Reshaping a minibinder against a PTS EIIB domain

The surface this binder covers combines glycine-rich loops with short helices, and its exposed leucines and phenylalanines lie beside charged side chains. It belongs to a PTS EIIB type-5 domain-containing protein from Bacillota. The binder, an 89-residue miniprotein, meets it mainly through its first and third helices. All structures and binding changes here are computed, and none is measured.

Target sequence: MDQPIVCISPGPRGWGIPLEVSISDKRRKIVCIAGGGIHPVAKRIAELSGGEAVDGFTTIVPDAETACVVVNCGGTLRLGLFPKKGLKTVNINPVSPSGPFAAFIKPGIYVSAVGLAQIQVKKEESP

Starting binder: QRRVIRMNSRERDRPYDEAFRIIVRSKKRGLSRKEIRRKLERSARRFFRRKLKKGVSPYALKQLLLMAKHAKEILDIYEENEDEIDAAQ

Computed backbone of the complex, before any changes:
């Protein structure tokens, strides 16, 4: 209840409906497997959510600790692997659902073409 | 910009595509799960052998371990959803 909800919208030419990401005591990791370390998108999601950005290529994070996954994937099998496991998936690349596991990519679990402008805290009315 | 990232993305993604191809062909041949897992392990080692041989840092070993974990997950998913996945091809 006290944790912010981060809303992640598709970017230009992107696919999906906005994802809502929040963390809990046990599910706190923003796992980046986009390559080149921790991408600014993953850092921004972690910053706004209060989670921890992790380079998934240097640390294997259990799925149960993963709040969302950040990829930079061009429509290979990896694209559907994380949605099939129930993991909210944020793709920097604008790719629509594709690859052998495309059928597992549903609205509400995958969003693409995400840049910094697409990441916002869900606002509440104040006093 | 995106094309440069895709060249790096191709290196990250090709082991996964190869793993899926191995799984589908092996299932058609009637190979056991143990035999398939052995083939997947060999395939993963091939993709990272060059990096390991060049004295690549512990990060290359961790990438191999991550790929091995994901290859097993792909096999599990395929076995549980074989008809649906095959029909979508």
């Amino acid at each position: 209840m006290d944790q912010p909800i981060v809303c992640i919208s598709p970017g230009p030419r992107g696919w999906g409906i906005p994802l809502e990401v929040s963390i809990s005591d046990k599910r706190r990791k923003i796992v980046c497997i986009a390559g080149g370390g921790i991408h600014p998108v993953a850092k921004r999601i972690a910053e706004l959510s209060g989670g921890e950005a992790v380079d998934g290529f240097t640390t294997i994070v259990p799925d149960a600790e993963t709040a969302c996954v950040v990829v930079n994937c061009g429509g290979t099998l990896r694209l559907g692997l994380f949605p099939k496991k129930g993991l909210k998936t944020v793709n920097i690349n604008p790719v629509s659902p594709s690859g052998p596991f495309a059928a597992f990519i549903k609205p509400g679990i995958y969003v693409s073409a995400v840049g910094l402008a697409q990441i916002q805290v869900k606002k509440e009315e104040s006093p | 910009q995106r094309r440069v990232i895709r060249m790096n993305s191709r290196e990250r993604d090709r082991p996964y595509d190869e793993a899926f191809r191995i799984i589908v062909r092996s299932k058609k041949r009637g190979l056991s799960r143990k035999e398939i897992r052995r083939k997947l392990e060999r395939s993963a080692r091939r993709f990272f052998r060059r990096k390991l041989k060049k004295g690549v840092s512990p990060y290359a070993l961790k990438q191999l371990l991550l790929m091995a974990k994901h290859a097993k997950e792909i096999l599990d998913i395929y076995e549980e959803n074989e008809d649906e996945i095959d029909a979508a091809q």

Each variant makes one or two swaps in the running best, which at first is the starting binder, and is compared with it.

1. What Q63->F is predicted to do to binding is strengthen it. Binder position 63, in the third helix, touches the target's F57 before and after the swap, but an aromatic ring probably suits that neighbour better than a polar amide does. Elsewhere, the binder's V4, D13 and Y16 gain contacts with the target's G36, G74 and L81, respectively. This variant becomes the running best.

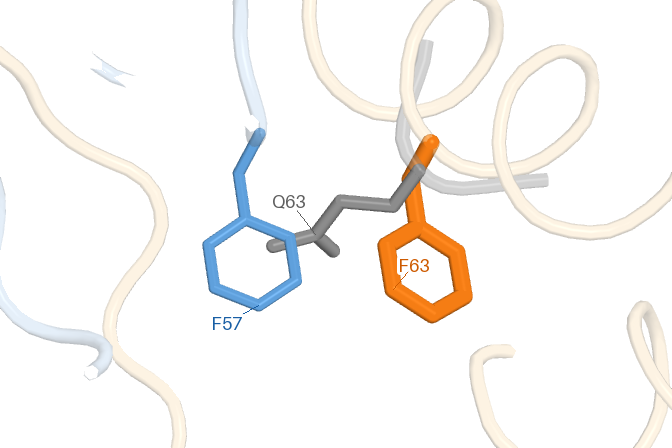
Q63->F beside target F57, with the old side chain in gray, the new one in orange and target residues in blue. The close-ups each come from a single predicted structure, whose polar contacts are dashed; some don't hold up in repeat predictions, and the text doesn't count them.

2. The complex between the target and the I77->M variant is modelled as far less tight than with the running best. In the third helix, methionine keeps isoleucine's contacts with target K84, F101 and F104 and adds L81. However, the binder's Y16 and D17 lose hold of target L77, and its F20 leaves target F101. A local gain seems to come at the first helix's expense.

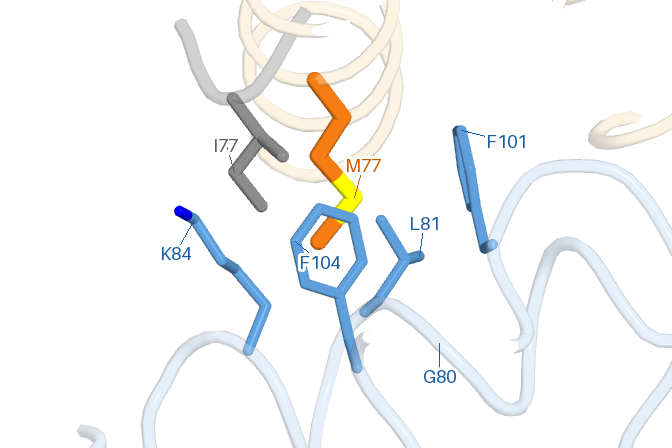
I77->M among target L81, K84, F101 and F104.

3. Benchmarked against the running best, the I77->L variant ranks far lower for predicted binding. Leucine reaches the same target residues as isoleucine, yet binder D17 loses target T76 and L77, and binder Y16 loses target L81. Since methionine also disturbs the first helix, this site probably needs isoleucine's branched shape as well as its hydrophobicity.

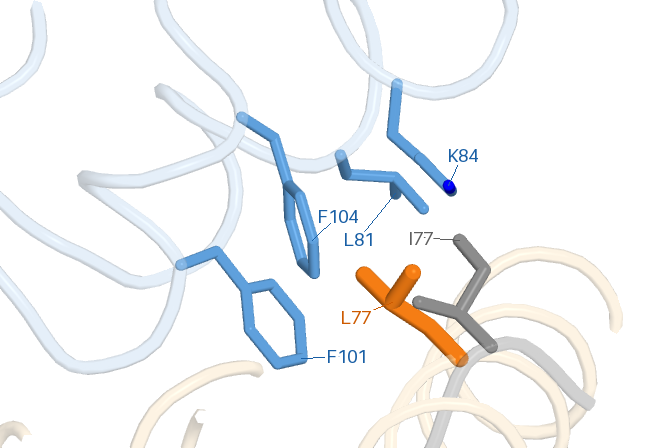
I77->L with target L81, K84, F101 and F104.

4. V4->N together with H70->M in the binder is expected to lower affinity for the target. In the opening loop, valine rests against target G36 and G37, whereas asparagine finds no lasting partner. In the third helix, methionine retains histidine's contacts with target L81 and F82, but binder Y16 slips off target L77 and L81. Either swap could be responsible.

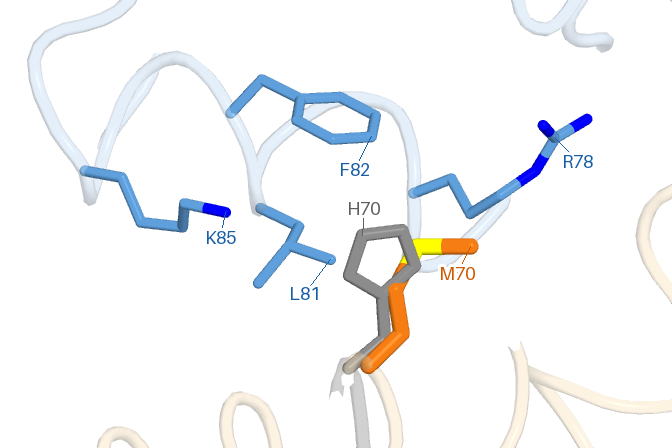
H70->M near target R78, L81, F82 and K85.

5. With H70->Q, predicted binding comes out weaker than for the running best. Glutamine still touches target L81 but misses F82, and the binder's Y16, D17 and F20 each give up a contact. Histidine's flat ring may fit against the target's leucine and phenylalanine in a way that flexible side chains do not reproduce.

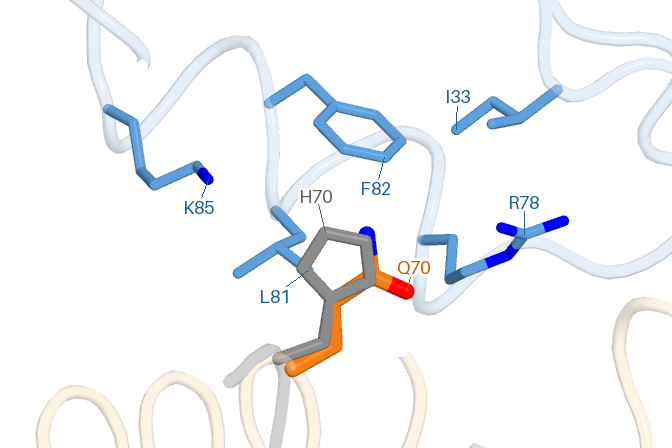
H70->Q near target R78, L81, F82 and K85.

6. What E73->T does to modelled binding is weaken it sharply. This third-helix glutamate forms a salt bridge with target K85, although it also lies near the like-charged target D63. Threonine touches target L81 and K85 but has no charge to offer, and binder D17 loses its hydrogen bond to the backbone of target L77. The bridge appears to outweigh the nearby repulsion.

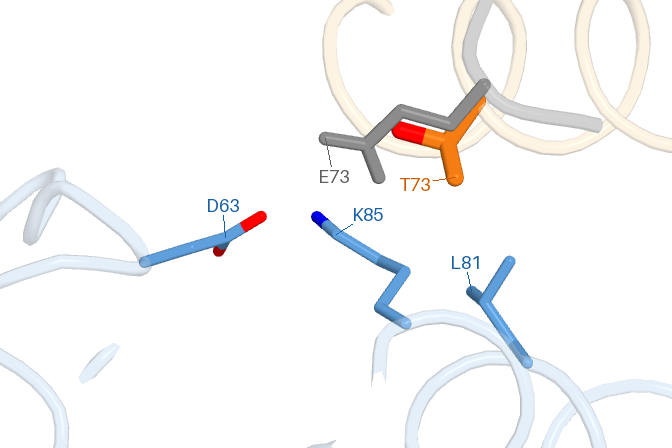
E73->T with target D63, L81 and K85.

7. The complex between the target and the variant carrying Y16->R and L66->W is predicted to be much weaker than with the running best. Y16, in the first helix, lies against target L77, R78 and L81, while L66, in the third, meets target F57. Arginine could repel target R78 and tryptophan could crowd its site, but the variant has no reliable placement from which to check either idea.

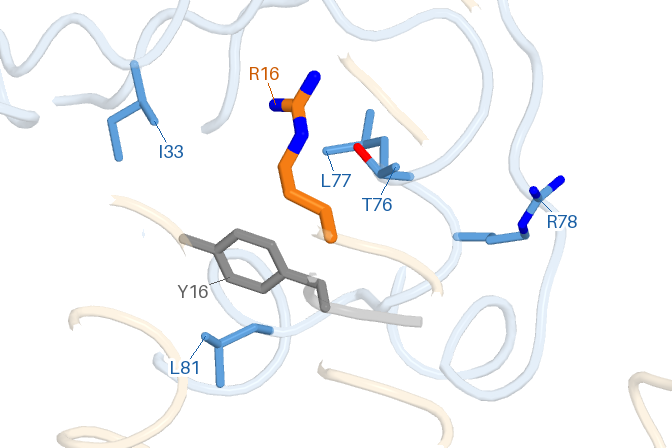
Y16->R near target T76, L77, R78 and L81.

8. Set against the running best, the Y16->I variant ranks far lower for predicted binding. Its position on the target is uncertain, so no new contacts can be read. Since a hydrophobic replacement fares poorly even with binder L66 intact, the breadth of tyrosine's ring probably matters for spanning target L77, R78 and L81.

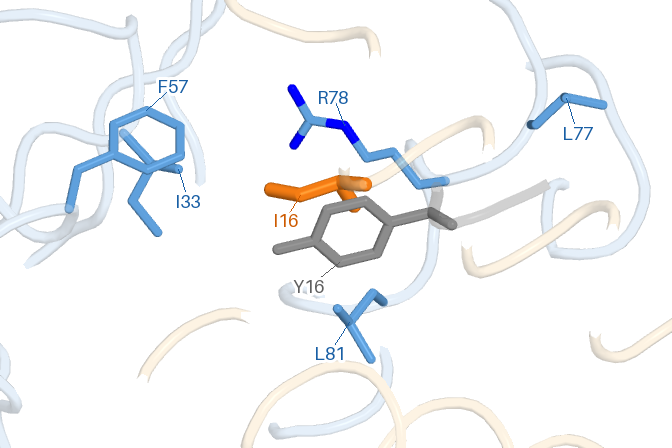
Y16->I near target F57, L77, R78 and L81.

9. L66->D in the binder is expected to lower affinity for the target greatly. Leucine gives target F57 a nonpolar partner, whereas aspartate is shorter, charged and costly to remove from water. That mismatch is a plausible cause, though the variant cannot be placed with confidence.

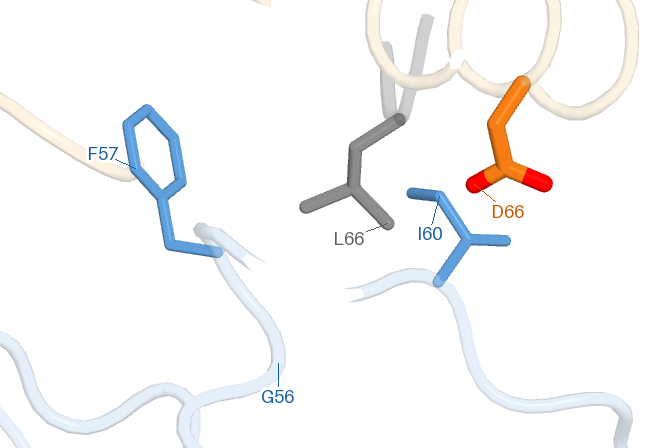
L66->D beside target G56, F57 and I60.

10. With E73->Y and I77->M, computed binding comes out far weaker than for the running best. No dependable arrangement of the complex emerges. Tyrosine removes the charge that pairs with target K85, and methionine repeats a swap that is already costly alone, so tyrosine's own share is unknown.

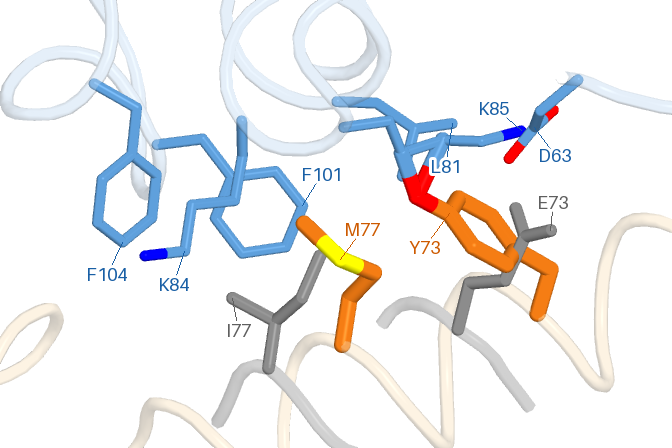
E73->Y and I77->M among target D63, L81, K84, K85, F101 and F104.

11. What M7->W and E73->L are predicted to do to binding is weaken it greatly. In the opening loop, tryptophan keeps methionine's contact with target F57 and adds target G35, including a hydrogen bond between backbones. Leucine, like threonine earlier, touches target L81 and K85 without a salt bridge, and binder D17 again loses its bond to target L77. The resemblance points toward position 73, although the two swaps are not separated.

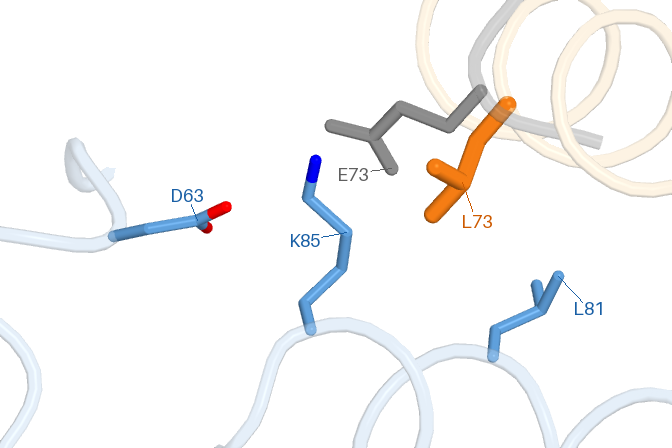
E73->L with target D63, L81 and K85.

12. The complex between the target and the I74->V variant is modelled as less tight than with the running best. Valine, in the third helix, touches the same target L77, L81 and F101, but binder Y16 loses target L81. With one carbon fewer, valine probably fills this hydrophobic patch less completely.

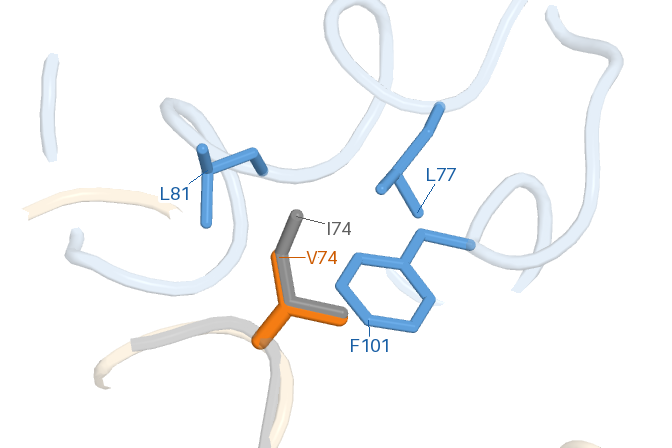
I74->V against target L77, L81 and F101.

13. Benchmarked against the running best, the variant with K62->Q and I77->L ranks far lower for predicted binding. The third-helix lysine touches target T58 and hydrogen bonds to its backbone. Whether glutamine does likewise is unclear, because the modelled placement is unreliable. I77->L causes a large drop by itself, so little can be concluded about position 62.

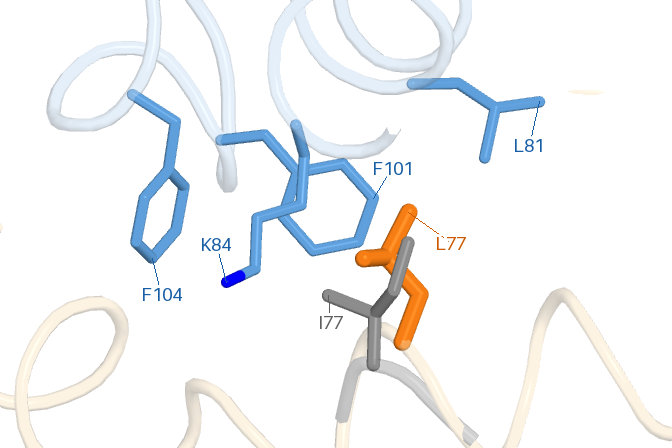
I77->L near target L81, K84, F101 and F104.

14. H70->M with Q89->A in the binder is expected to lower affinity for the target substantially. The terminal glutamine only grazes target P100, and alanine makes no lasting contact. Methionine touches target R78 as well as L81 and F82, while binder Y16 loses target L77 and L81, just as in variant 4. That repeat suggests methionine unsettles the tyrosine, but the contacts do not explain why this drop is larger.

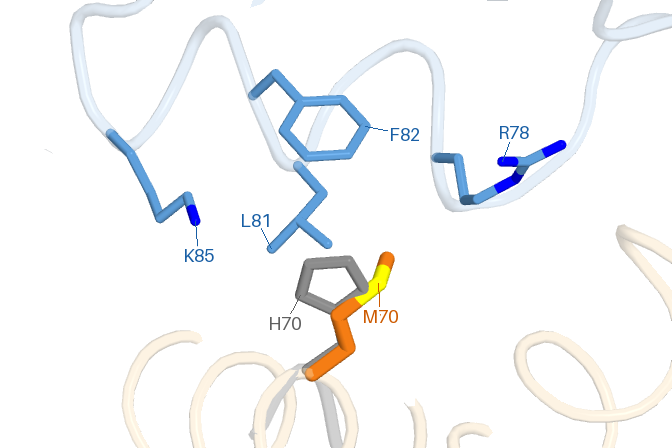
H70->M among target R78, L81, F82 and K85.

15. With V4->H and D13->F, predicted binding comes out far weaker than for the running best. D13, in the first helix, touches target C73 and T76, hydrogen bonds to the backbone of target G74 and forms a salt bridge with target R78. Phenylalanine can make neither polar link, and histidine may fit poorly against target G36 and G37. With no trustworthy placement for the variant, both explanations remain tentative.

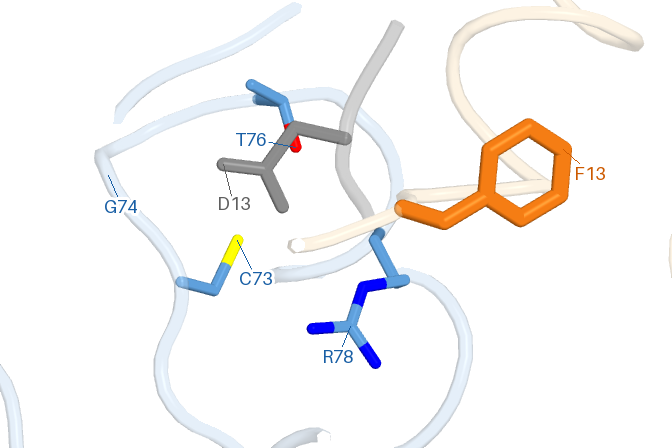
D13->F, with the variant laid onto the earlier design's pose, near target C73, G74, T76 and R78.

16. What R12->M and K62->N do to modelled binding is strengthen it. In the first helix, arginine hydrogen bonds to the backbones of target A34 and N72 but brings a positive charge near target R78. Methionine instead lies against target G35, F57 and R78. Asparagine preserves lysine's links to target T58, and the binder's R6, M7 and S9 gain hydrogen bonds to the backbones of target G36, G35 and N72, respectively. Relief of repulsion may help, though neither swap is tested alone. Both join F63 in the new running best.

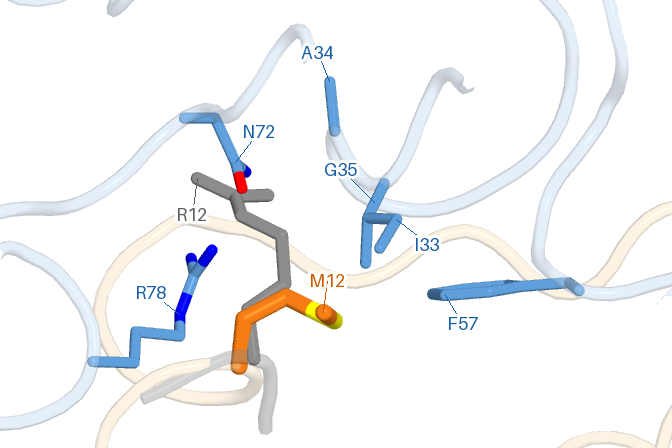
R12->M among target A34, G35, F57, N72 and R78.

17. The complex between the target and the E84->V variant is predicted to be about as tight as with the running best. Late in the third helix, glutamate only brushes target A103 and F104, and valine brushes just A103. The position seems too peripheral for this swap to matter, and it is not carried forward.

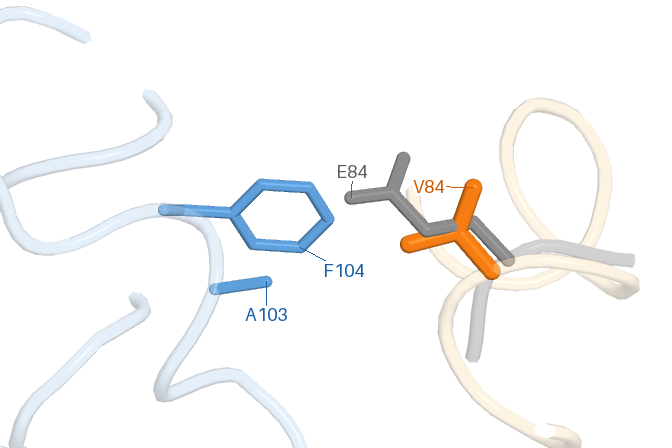
E84->V near target A103 and F104.

18. Compared with the running best, the D13->I variant ranks far lower for predicted binding. Aspartate's hydrogen bonds to target G74 and T76 and its salt bridge with target R78 vanish, and the binder shifts. Isoleucine now meets target F57 and binder D17 takes over the bridge, but the binder's V4, M7 and S9 lose their links to the target's loops. D13 therefore appears to hold the first helix in register.

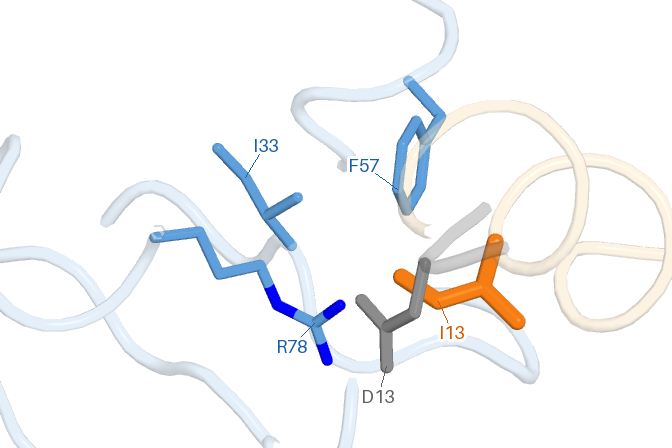
D13->I, with the old binder laid onto the new pose, near target I33, F57 and R78.

The best design overall is variant 16, carrying R12->M, K62->N and Q63->F. It is predicted to bind more strongly than the starting binder, and its interface is modelled with confidence.

Final binder: QRRVIRMNSREMDRPYDEAFRIIVRSKKRGLSRKEIRRKLERSARRFFRRKLKKGVSPYALNFLLLMAKHAKEILDIYEENEDEIDAAQ

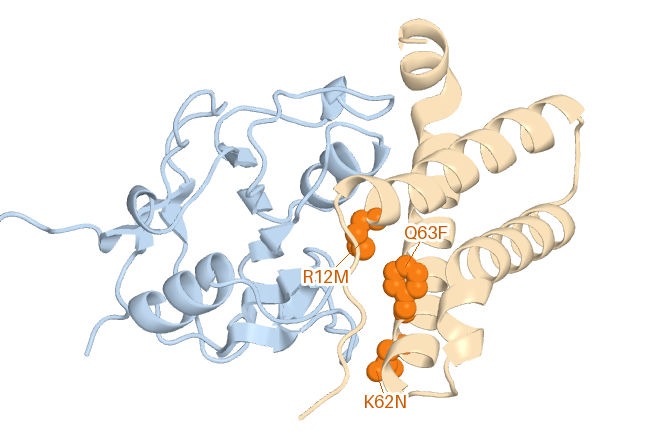
The whole final complex, with the target in pale blue, the binder in pale orange and side chains that differ from the start as orange spheres.

For this target, the predictions favor nonpolar partners around its F57: phenylalanine at binder position 63, leucine at 66 and, as a pair with asparagine at 62, methionine at 12. Across the target's L77, L81, F82, F101 and F104, they favor particular shapes, namely the rings of binder Y16 and H70 and the isoleucines at 74 and 77. They also favor two acidic anchors, binder D13 for the target's G74, T76 and R78, and binder E73 for its K85.

The swaps to avoid are those that neutralize either anchor, put an acid at binder position 66, replace either ring, or shrink or reshape the isoleucines. Binder position 84 tolerates valine without predicted benefit. An extra contact at the swapped site is a poor guide, because the lower-ranked variants often loosen binder Y16 or D17 from the target's L77 and L81.